The starting design was a 66-residue minibinder set against Snaclec 2, a C-type lectin-like venom protein from the viper Echis ocellatus. All structures and binding effects described here were predicted by computation, not measured.

Target sequence: GVCCPLGWSGYDQNCYKAFEELMNWADAEKFCTQQHKGSHLVSLHNIAEADFVVKKIVSVLKDGVIWMGLNDVWNECNWGWTDGAQLDYKAWNVESNCFIFKTAENHWSRTDCSGTHSFVCKSPA

Starting binder sequence: STLEELLEFFVKMIYPEASREEFLKLLDADTDVFLKHYGISRSKKEEVKKALLKVFERYLKKREAQ

Here is the predicted structure of the unmutated complex.
């Protein structure tokens, strides 16, 4: 069987856990990477995995709208700015989109990366 | 799963109600999203982009037949 850390649930060689804390995308991703080796915001590869997450993982959340490990961030290098300031690109890039999983609708949607949502972390078993 | 199976899943999840016009506006950007999410080399972008378009066209046909 799949061996997962306490509080994580196994499916098909991966471990999953929902977190109710509301974070923006970048903070949620960082939080996931700090939980376990190889942990990231959830990726989904097929309907069966999505159904598992909907039925078994997010059921403990009050709100079934969660971040996914999916974003539309293009690599924009802004090092040419004359003042030399390195701005927090993620906080200022309103054109960047991240993706939420709307579990009630079983669909993904683009949304502002600076918004806050619950999330699911996924790691290899 | 094969590339085609992943693309079919991706299209179903992200474009459940998108028009062809809406999809085409996002095609280039969403190809990059797909490559990044599934860890596919950027050198395959044109190949995957053509496949994504083909898969969306099939999906749209199925959706319109309902």
């Amino acid at each position: 069987g799949v061996c997962c850390p306490l509080g994580w649930s196994g499916y098909d060689q991966n471990c999953y856990k929902a977190f109710e804390e509301l974070m923006n995308w970048a903070d949620a991703e960082k939080f996931c990477t700090q939980q376990h080796k190889g942990s990231h915001l959830v990726s989904l590869h097929n309907i069966a995995e999505a159904d598992f997450v909907v039925k078994k993982i997010v059921s403990v959340l009050k709100d079934g709208v969660i971040w996914m490990g999916l974003n539309d961030v293009w690599n924009e290098c802004n090092w040419g700015w004359t003042d030399g300031a390195q701005l927090d690109y993620k906080a200022w890039n309103v054109e960047s989109n991240c993706f939420i999983f709307k579990t009630a609708e079983n669909h993904w949607s683009r949304t502002d990366c600076s918004g806050t949502h619950s999330f699911v972390c996924k790691s290899p078993a | 799963s094969t590339l085609e199976e992943l693309l079919e899943f991706f299209v179903k999840m992200i474009y459940p109600e998108a028009s062809r016009e809406e999809f085409l506006k996002l095609l280039d950007a969403d190809t990059d999203v797909f490559l990044k999410h599934y860890g596919i080399s950027r050198s395959k972008k044109e190949e995957v982009k053509k496949a994504l378009l083909k898969v969306f066209e099939r999906y749209l046909k199925k959706r319109e037949a309902q």

The binder met the target with two helices. On the first, Phe9 lay across the target's Leu44 to Ile47 and joined Phe10, Met13 and Ile14 around target Trp108. Pro16, in the following loop, rested on target His107. On the second helix, Asp30 formed a salt bridge with target Arg110, while Val33, Lys36, His37 and Tyr38 reached the target loops around Leu70 and His45. This design was the first incumbent, the best so far, and each variant was built on the incumbent of the moment.

The Asp30Lys and Val33Tyr variant seemed, in the prediction, to bind far less strongly than the incumbent. It could not be placed reliably on the target. Asp30 had paired with target Arg110, and Val33 had sat against target Leu70, Asp72 and Phe99. Charge repulsion from the lysine and crowding by the tyrosine were both plausible, but could not be separated.

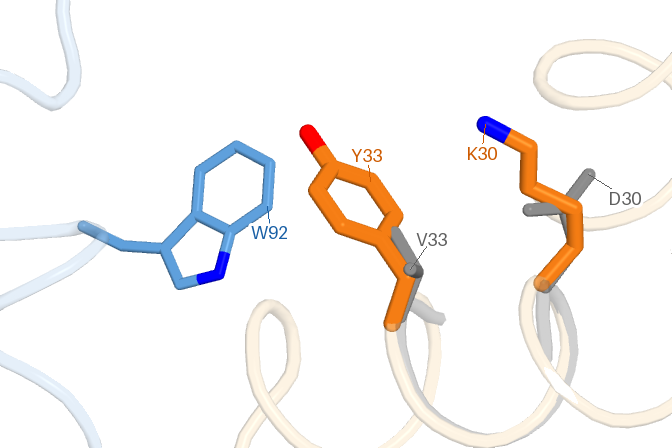
Asp30Lys and Val33Tyr with target Trp92, the old binder overlaid on the new pose, showing old side chains in gray, new ones in orange and the target in blue. Throughout, dashed lines are the polar contacts of just the one model drawn; some don't hold up in repeat predictions, and the text doesn't count them.

With Met13Trp, predicted engagement with the target faded sharply. Methionine had lain against target Asn106 and Trp108, its backbone hydrogen-bonded to that of Trp108. The variant found no dependable binding position, perhaps because a rigid indole could not fit where a flexible chain had.

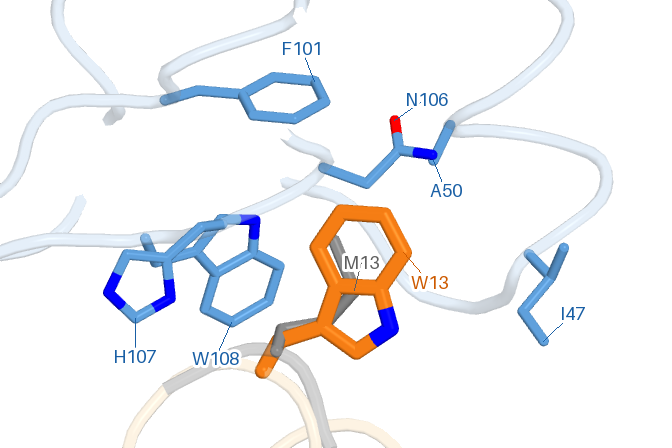
Met13Trp beside target Phe101, Asn106, His107 and Trp108.

What Phe9His did to this binder was lower its predicted affinity. The phenyl ring had covered target Leu44, His45, Asn46, Ile47 and Trp108, and with histidine the placement became uncertain. A smaller, more polar ring probably suited this largely hydrophobic patch less well.

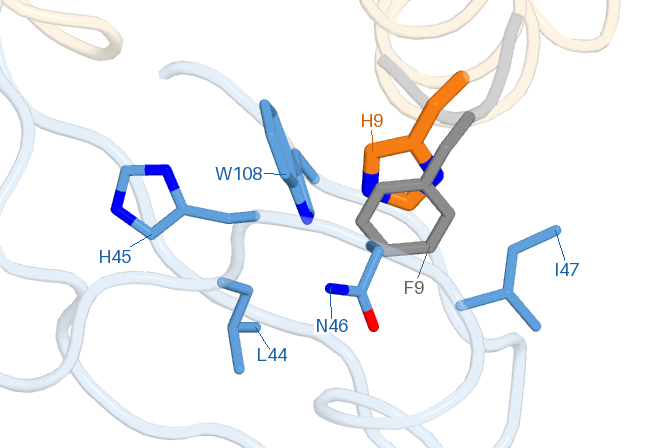
Phe9His with target Leu44, His45, Asn46, Ile47 and Trp108.

The Lys12Met and Val33Thr variant appeared to bind less strongly than the incumbent, as modelled. Lys12 had only grazed target His107, whereas Met12 lay against target Ile47. Thr33 kept target Leu70 and hydrogen-bonded to the backbone of Asn71, but gave up valine's contacts with Asp72 and Phe99. Losing nonpolar contact there may have outweighed the gains, though either mutation could have been responsible.

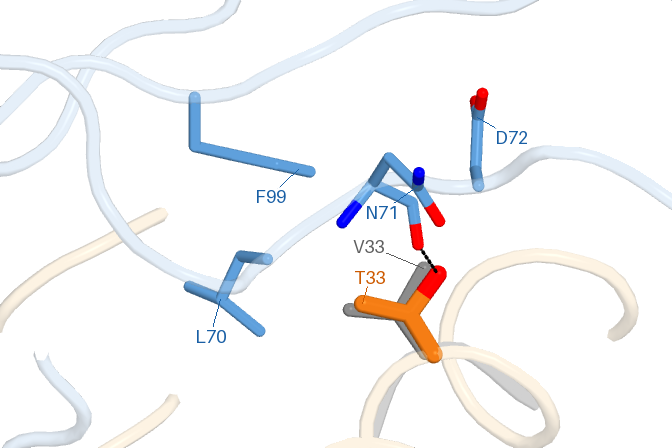
Val33Thr among target Leu70, Asn71, Asp72 and Phe99.

The Met13Leu variant's computed engagement weakened. Where methionine had contacted target Asn106 and Trp108, leucine gave no trustworthy arrangement. Both are hydrophobic and similar in size, which suggested that methionine's unbranched shape mattered.

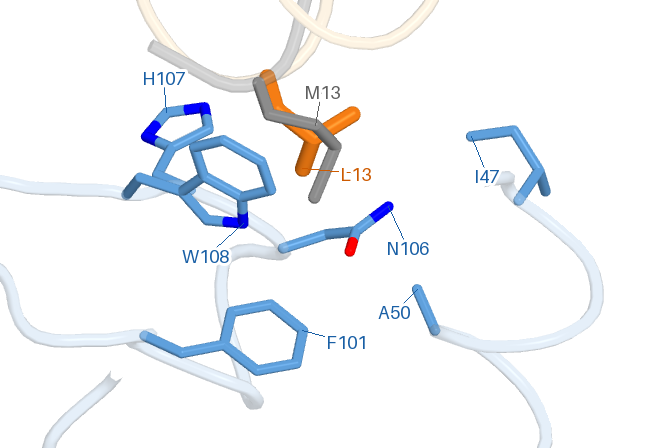
Met13Leu near target Phe101, Asn106, His107 and Trp108.

Ile14Met raised the binder's predicted affinity. Met14 touched the same target residues as isoleucine, Phe99 and Trp108, and the binder's Met13 gained contact with target Phe101. A longer, flexible chain with a polarizable sulfur may have settled more comfortably against the aromatic rings. This variant became the incumbent.

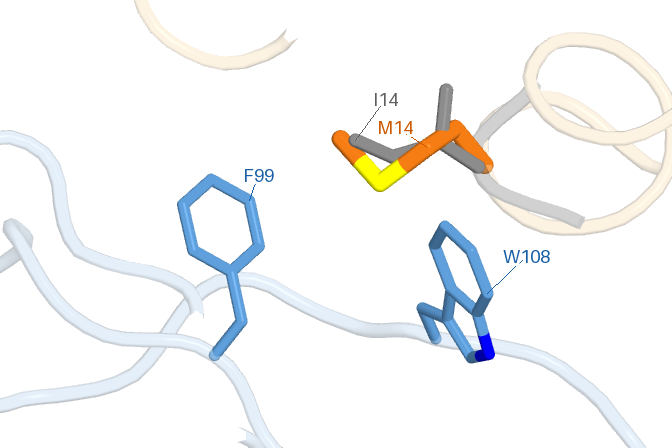
Ile14Met with target Phe99 and Trp108.

It seemed from the model that the Ser1His and His37Gln variant bound less strongly than the incumbent. Ser1 had no steady partner, while His1 hydrogen-bonded to target Asn46. Gln37 stayed against target Ser43 and Leu70, but left Gly69 and moved its hydrogen bond from that backbone to Leu44's. Elsewhere, new contacts included a bond from binder Asp32 to target Trp74, while Met13 lost target Phe101 and Val33 lost target Asp72. The added hydrogen bonds apparently did not make up for the losses.

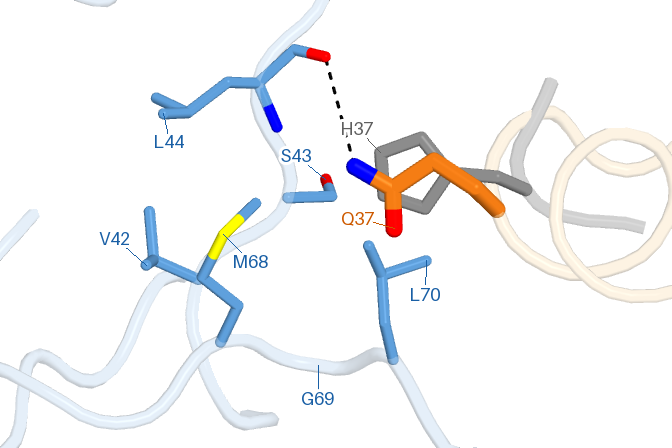
His37Gln with target Ser43, Leu44, Gly69 and Leu70.

The Met14Trp variant's engagement was predicted to fall steeply. Met14 had fitted against target Phe99 and Trp108, and with tryptophan no reliable complex emerged. Since both isoleucine and methionine had been accommodated, excess bulk was the likely cause.

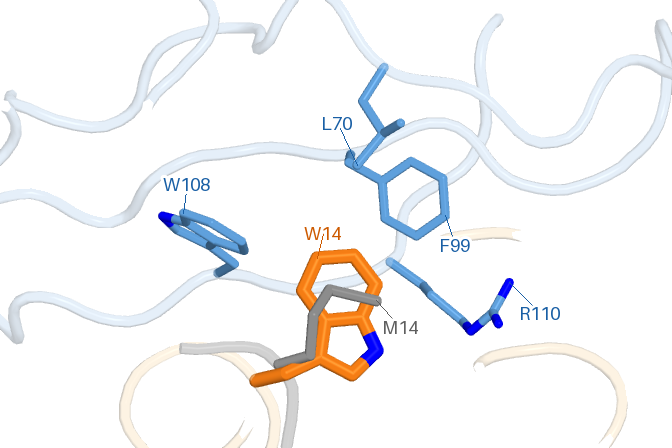
Met14Trp beside target Leu70, Phe99, Trp108 and Arg110.

Met13Leu, now made alongside Met14, lowered the computed affinity. This time the binder could be placed: Leu13 kept target Asn106, Trp108 and the backbone hydrogen bond, but traded Phe101 for His107. Hydrogen bonds from the binder's second helix also rearranged, and its Leu6 left target His45. Leucine's shorter, branched chain again looked like the poorer fit.

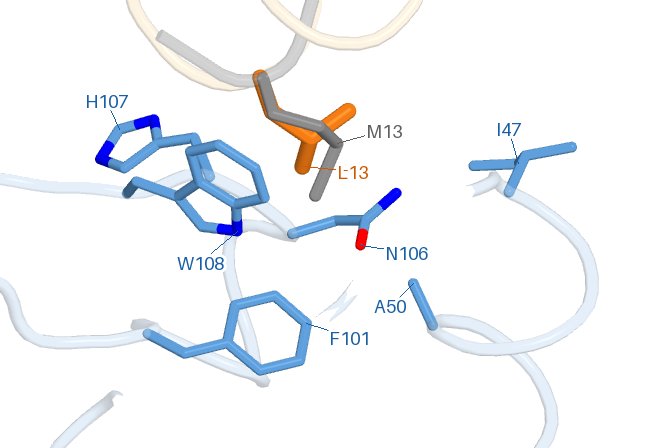
Met13Leu among target Ile47, Ala50, Phe101, Asn106, His107 and Trp108.

The Val33Leu variant seemed to bind more strongly than the incumbent in the prediction. Leu33 kept target Leu70 and Phe99 and dropped Asp72. The binder's His37 shifted from target Ser43 and Gly69 to hydrogen-bond with Leu44 and His45, while Leu6 loosened from target His45. The gain could have come from better hydrophobic fit or from the reseated His37. Leu33 was carried forward with Met14.

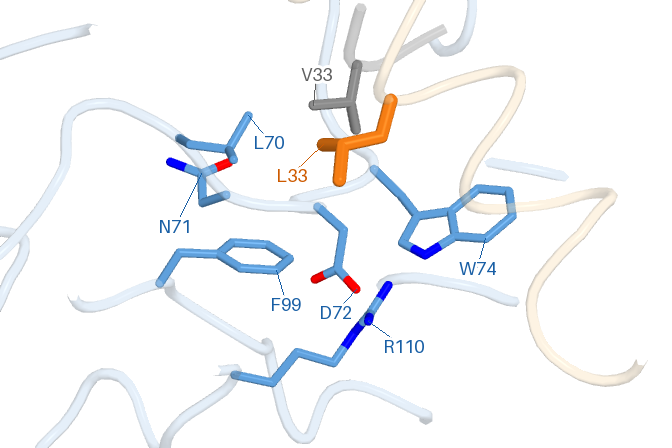
Val33Leu with target Leu70, Asp72, Trp74 and Phe99.

With Met14Ile and Leu33Gly together, modelled engagement dropped by a large margin. Ile14 still met target Phe99 and Trp108, but Gly33 merely brushed the target loop from Leu70 to Val73. The binder shifted: Phe9, Met13 and Pro16 lost target Ile47, Phe101 and His107 respectively, and Asp30 came near the like-charged target Asp72. Glycine removes a side chain and tends to destabilize helices, which probably compounded the reversal of the earlier gain at position 14.

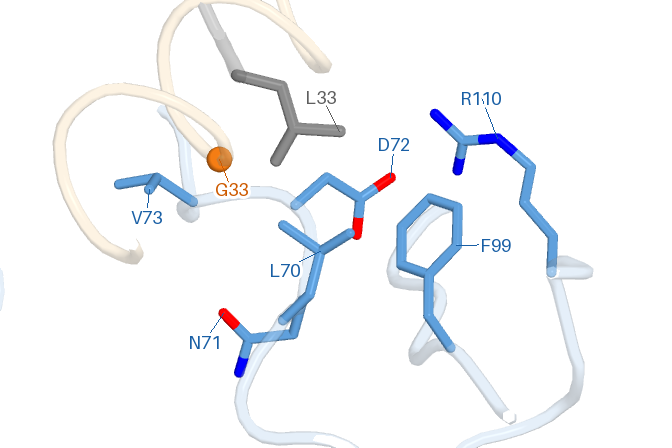
Leu33Gly near target Leu70, Asn71, Asp72, Val73 and Phe99.

The effect of His37Gln alone was to lower predicted affinity. Histidine had hydrogen-bonded to target Leu44 and His45 and rested against His45 and Leu70; glutamine kept only Leu70. The binder's Tyr38 moved its hydrogen bond from the backbone of target His45 to that of Leu44. The flat ring probably filled the space between these target loops better than a flexible amide.

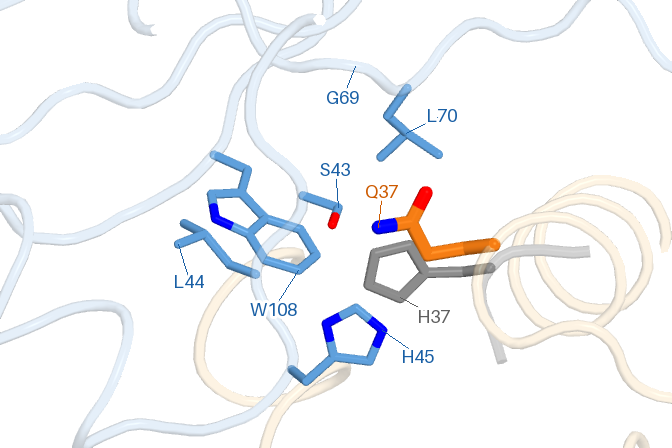
His37Gln beside target Ser43, Leu44, His45 and Leu70.

The Asp32Asn and His37Gln variant appeared, by computation, to bind less strongly than the incumbent. Position 32 had no lasting contact before or after, and Gln37 again held only target Leu70. The binder's Asp30 also approached target Asp72. Removing the charge at position 32 evidently did not rescue the glutamine.

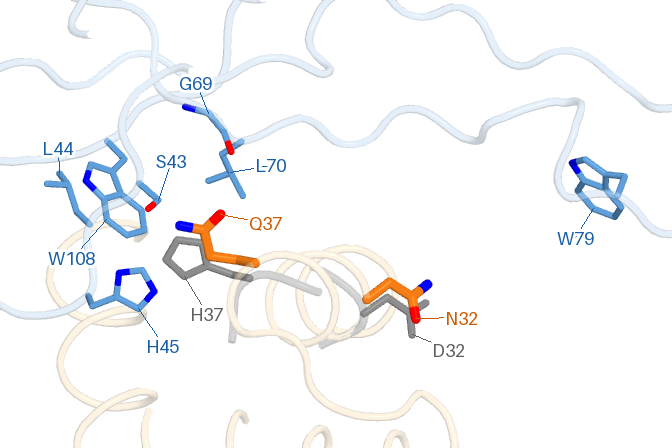
Asp32Asn and His37Gln with target Leu44, His45, Leu70 and Trp79.

The Leu6Met and Leu33Val variant's predicted engagement intensified slightly. Leu6 had just skimmed target His45, and Met6 had no steady contact. Val33 regained target Asp72 while keeping Leu70 and Phe99. Because leucine had earlier beaten valine at position 33, the result pointed indirectly to Met6, but the contacts did not explain it. This variant became the incumbent, carrying Met6 and Met14 with Val33 restored.

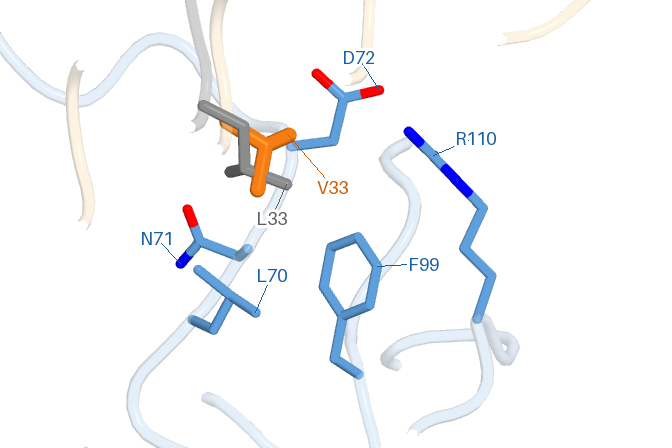
Leu33Val among target Leu70, Asn71, Asp72, Phe99 and Arg110.

Phe9Gln and Met13Ile together greatly lowered the expected affinity. Phe9 had spanned target Leu44 to Ile47, Met13 had met target Asn106, and both had flanked target Trp108. Without them the binder had no convincing position. Neither mutation was isolated, but the result agreed with the earlier losses from polarity at position 9 and branching at position 13.

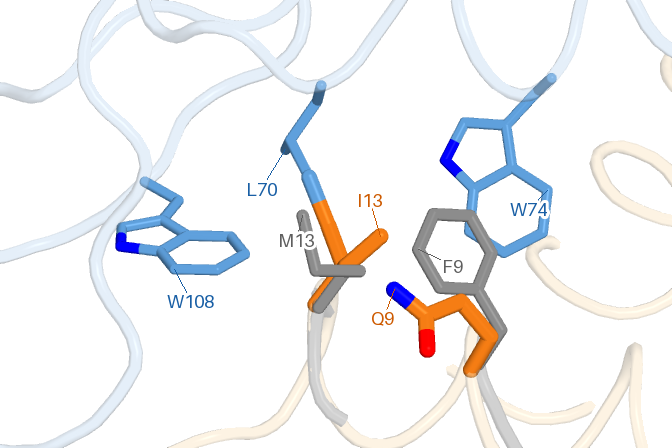
Phe9Gln and Met13Ile with target Leu70, Trp74 and Trp108, the old binder overlaid on the new pose.

The Ala29Asn variant seemed in the model to bind about as strongly as the incumbent. Alanine had made glancing contact with target Asp72 and Arg110, whereas asparagine lay against target Trp74 and hydrogen-bonded to it. However, Val33 lost target Asp72 and Phe99, Lys36 lost its bond to target Asn71, and Asp32 neared the like-charged target Glu76. Gains and losses may have cancelled, and the mutation was not kept.

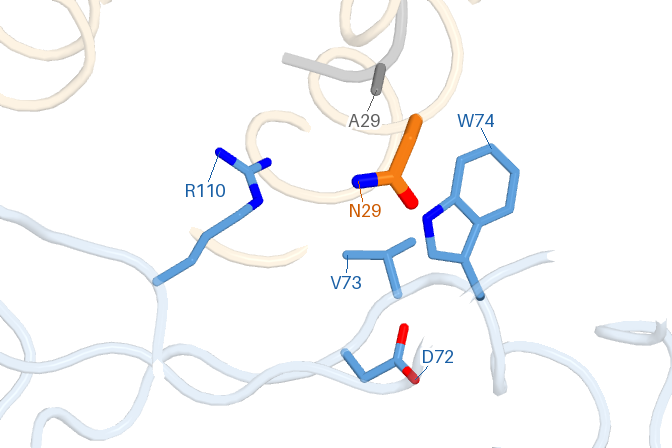
Ala29Asn near target Asp72, Val73, Trp74 and Arg110.

With Pro16Asn and His37Gln, predicted engagement faded. Asn16 kept proline's contact with target His107 and added a hydrogen bond to it. Gln37 preserved the hydrogen bonds to target Leu44 and His45, but no longer lay against Ser43 or His45. This fitted a packing role for the histidine ring, although losing proline's rigidity may also have mattered.

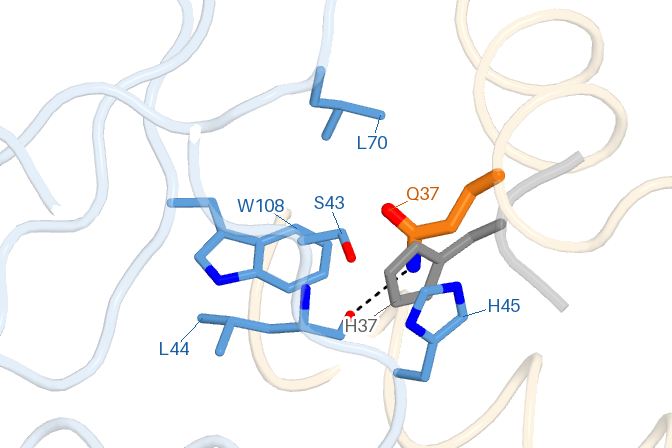
His37Gln with target Ser43, Leu44, His45, Leu70 and Trp108.

The best design overall was the incumbent established by Leu6Met and Leu33Val, which differed from the start only by Leu6Met and Ile14Met. It was predicted to bind far better than the starting design, with moderate confidence in the modelled interface.

Final binder sequence: STLEEMLEFFVKMMYPEASREEFLKLLDADTDVFLKHYGISRSKKEEVKKALLKVFERYLKKREAQ

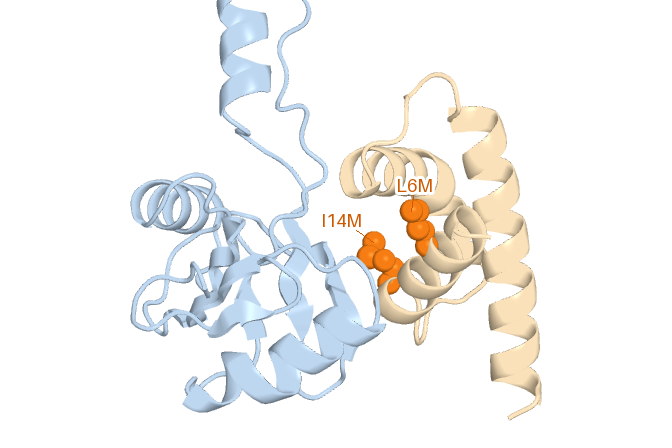
The final complex, with the target in pale blue, the binder in pale orange and the Leu6Met and Ile14Met side chains as orange spheres.

The predictions favored a binder that surrounded target Trp108 with closely fitted hydrophobic side chains. That meant phenylalanine at binder position 9, reaching across target Leu44 to Ile47, and flexible methionines at 13 and 14, with the backbone of 13 bonded to target Trp108 and the side chain of 14 against target Phe99. On the second helix they favored valine or leucine at 33, facing target Leu70 and Phe99, and histidine at 37, beside target Leu44 and His45. The binder's Phe10, Pro16, Leu26, Lys36 and Tyr38, and the salt bridge from Asp30 to target Arg110, completed the interface, although none was tested alone. Met6 accompanied a slight gain without a clear structural reason.

The predictions disfavored tryptophan at binder positions 13 and 14, a branched chain at 13, polar residues at 9 and glutamine at 37. Lysine at 30 and tyrosine, threonine or glycine at 33 also appeared in poorer variants, though only in combination with other mutations. New hydrogen bonds at the rim brought no predicted gain when packing at the centre was lost.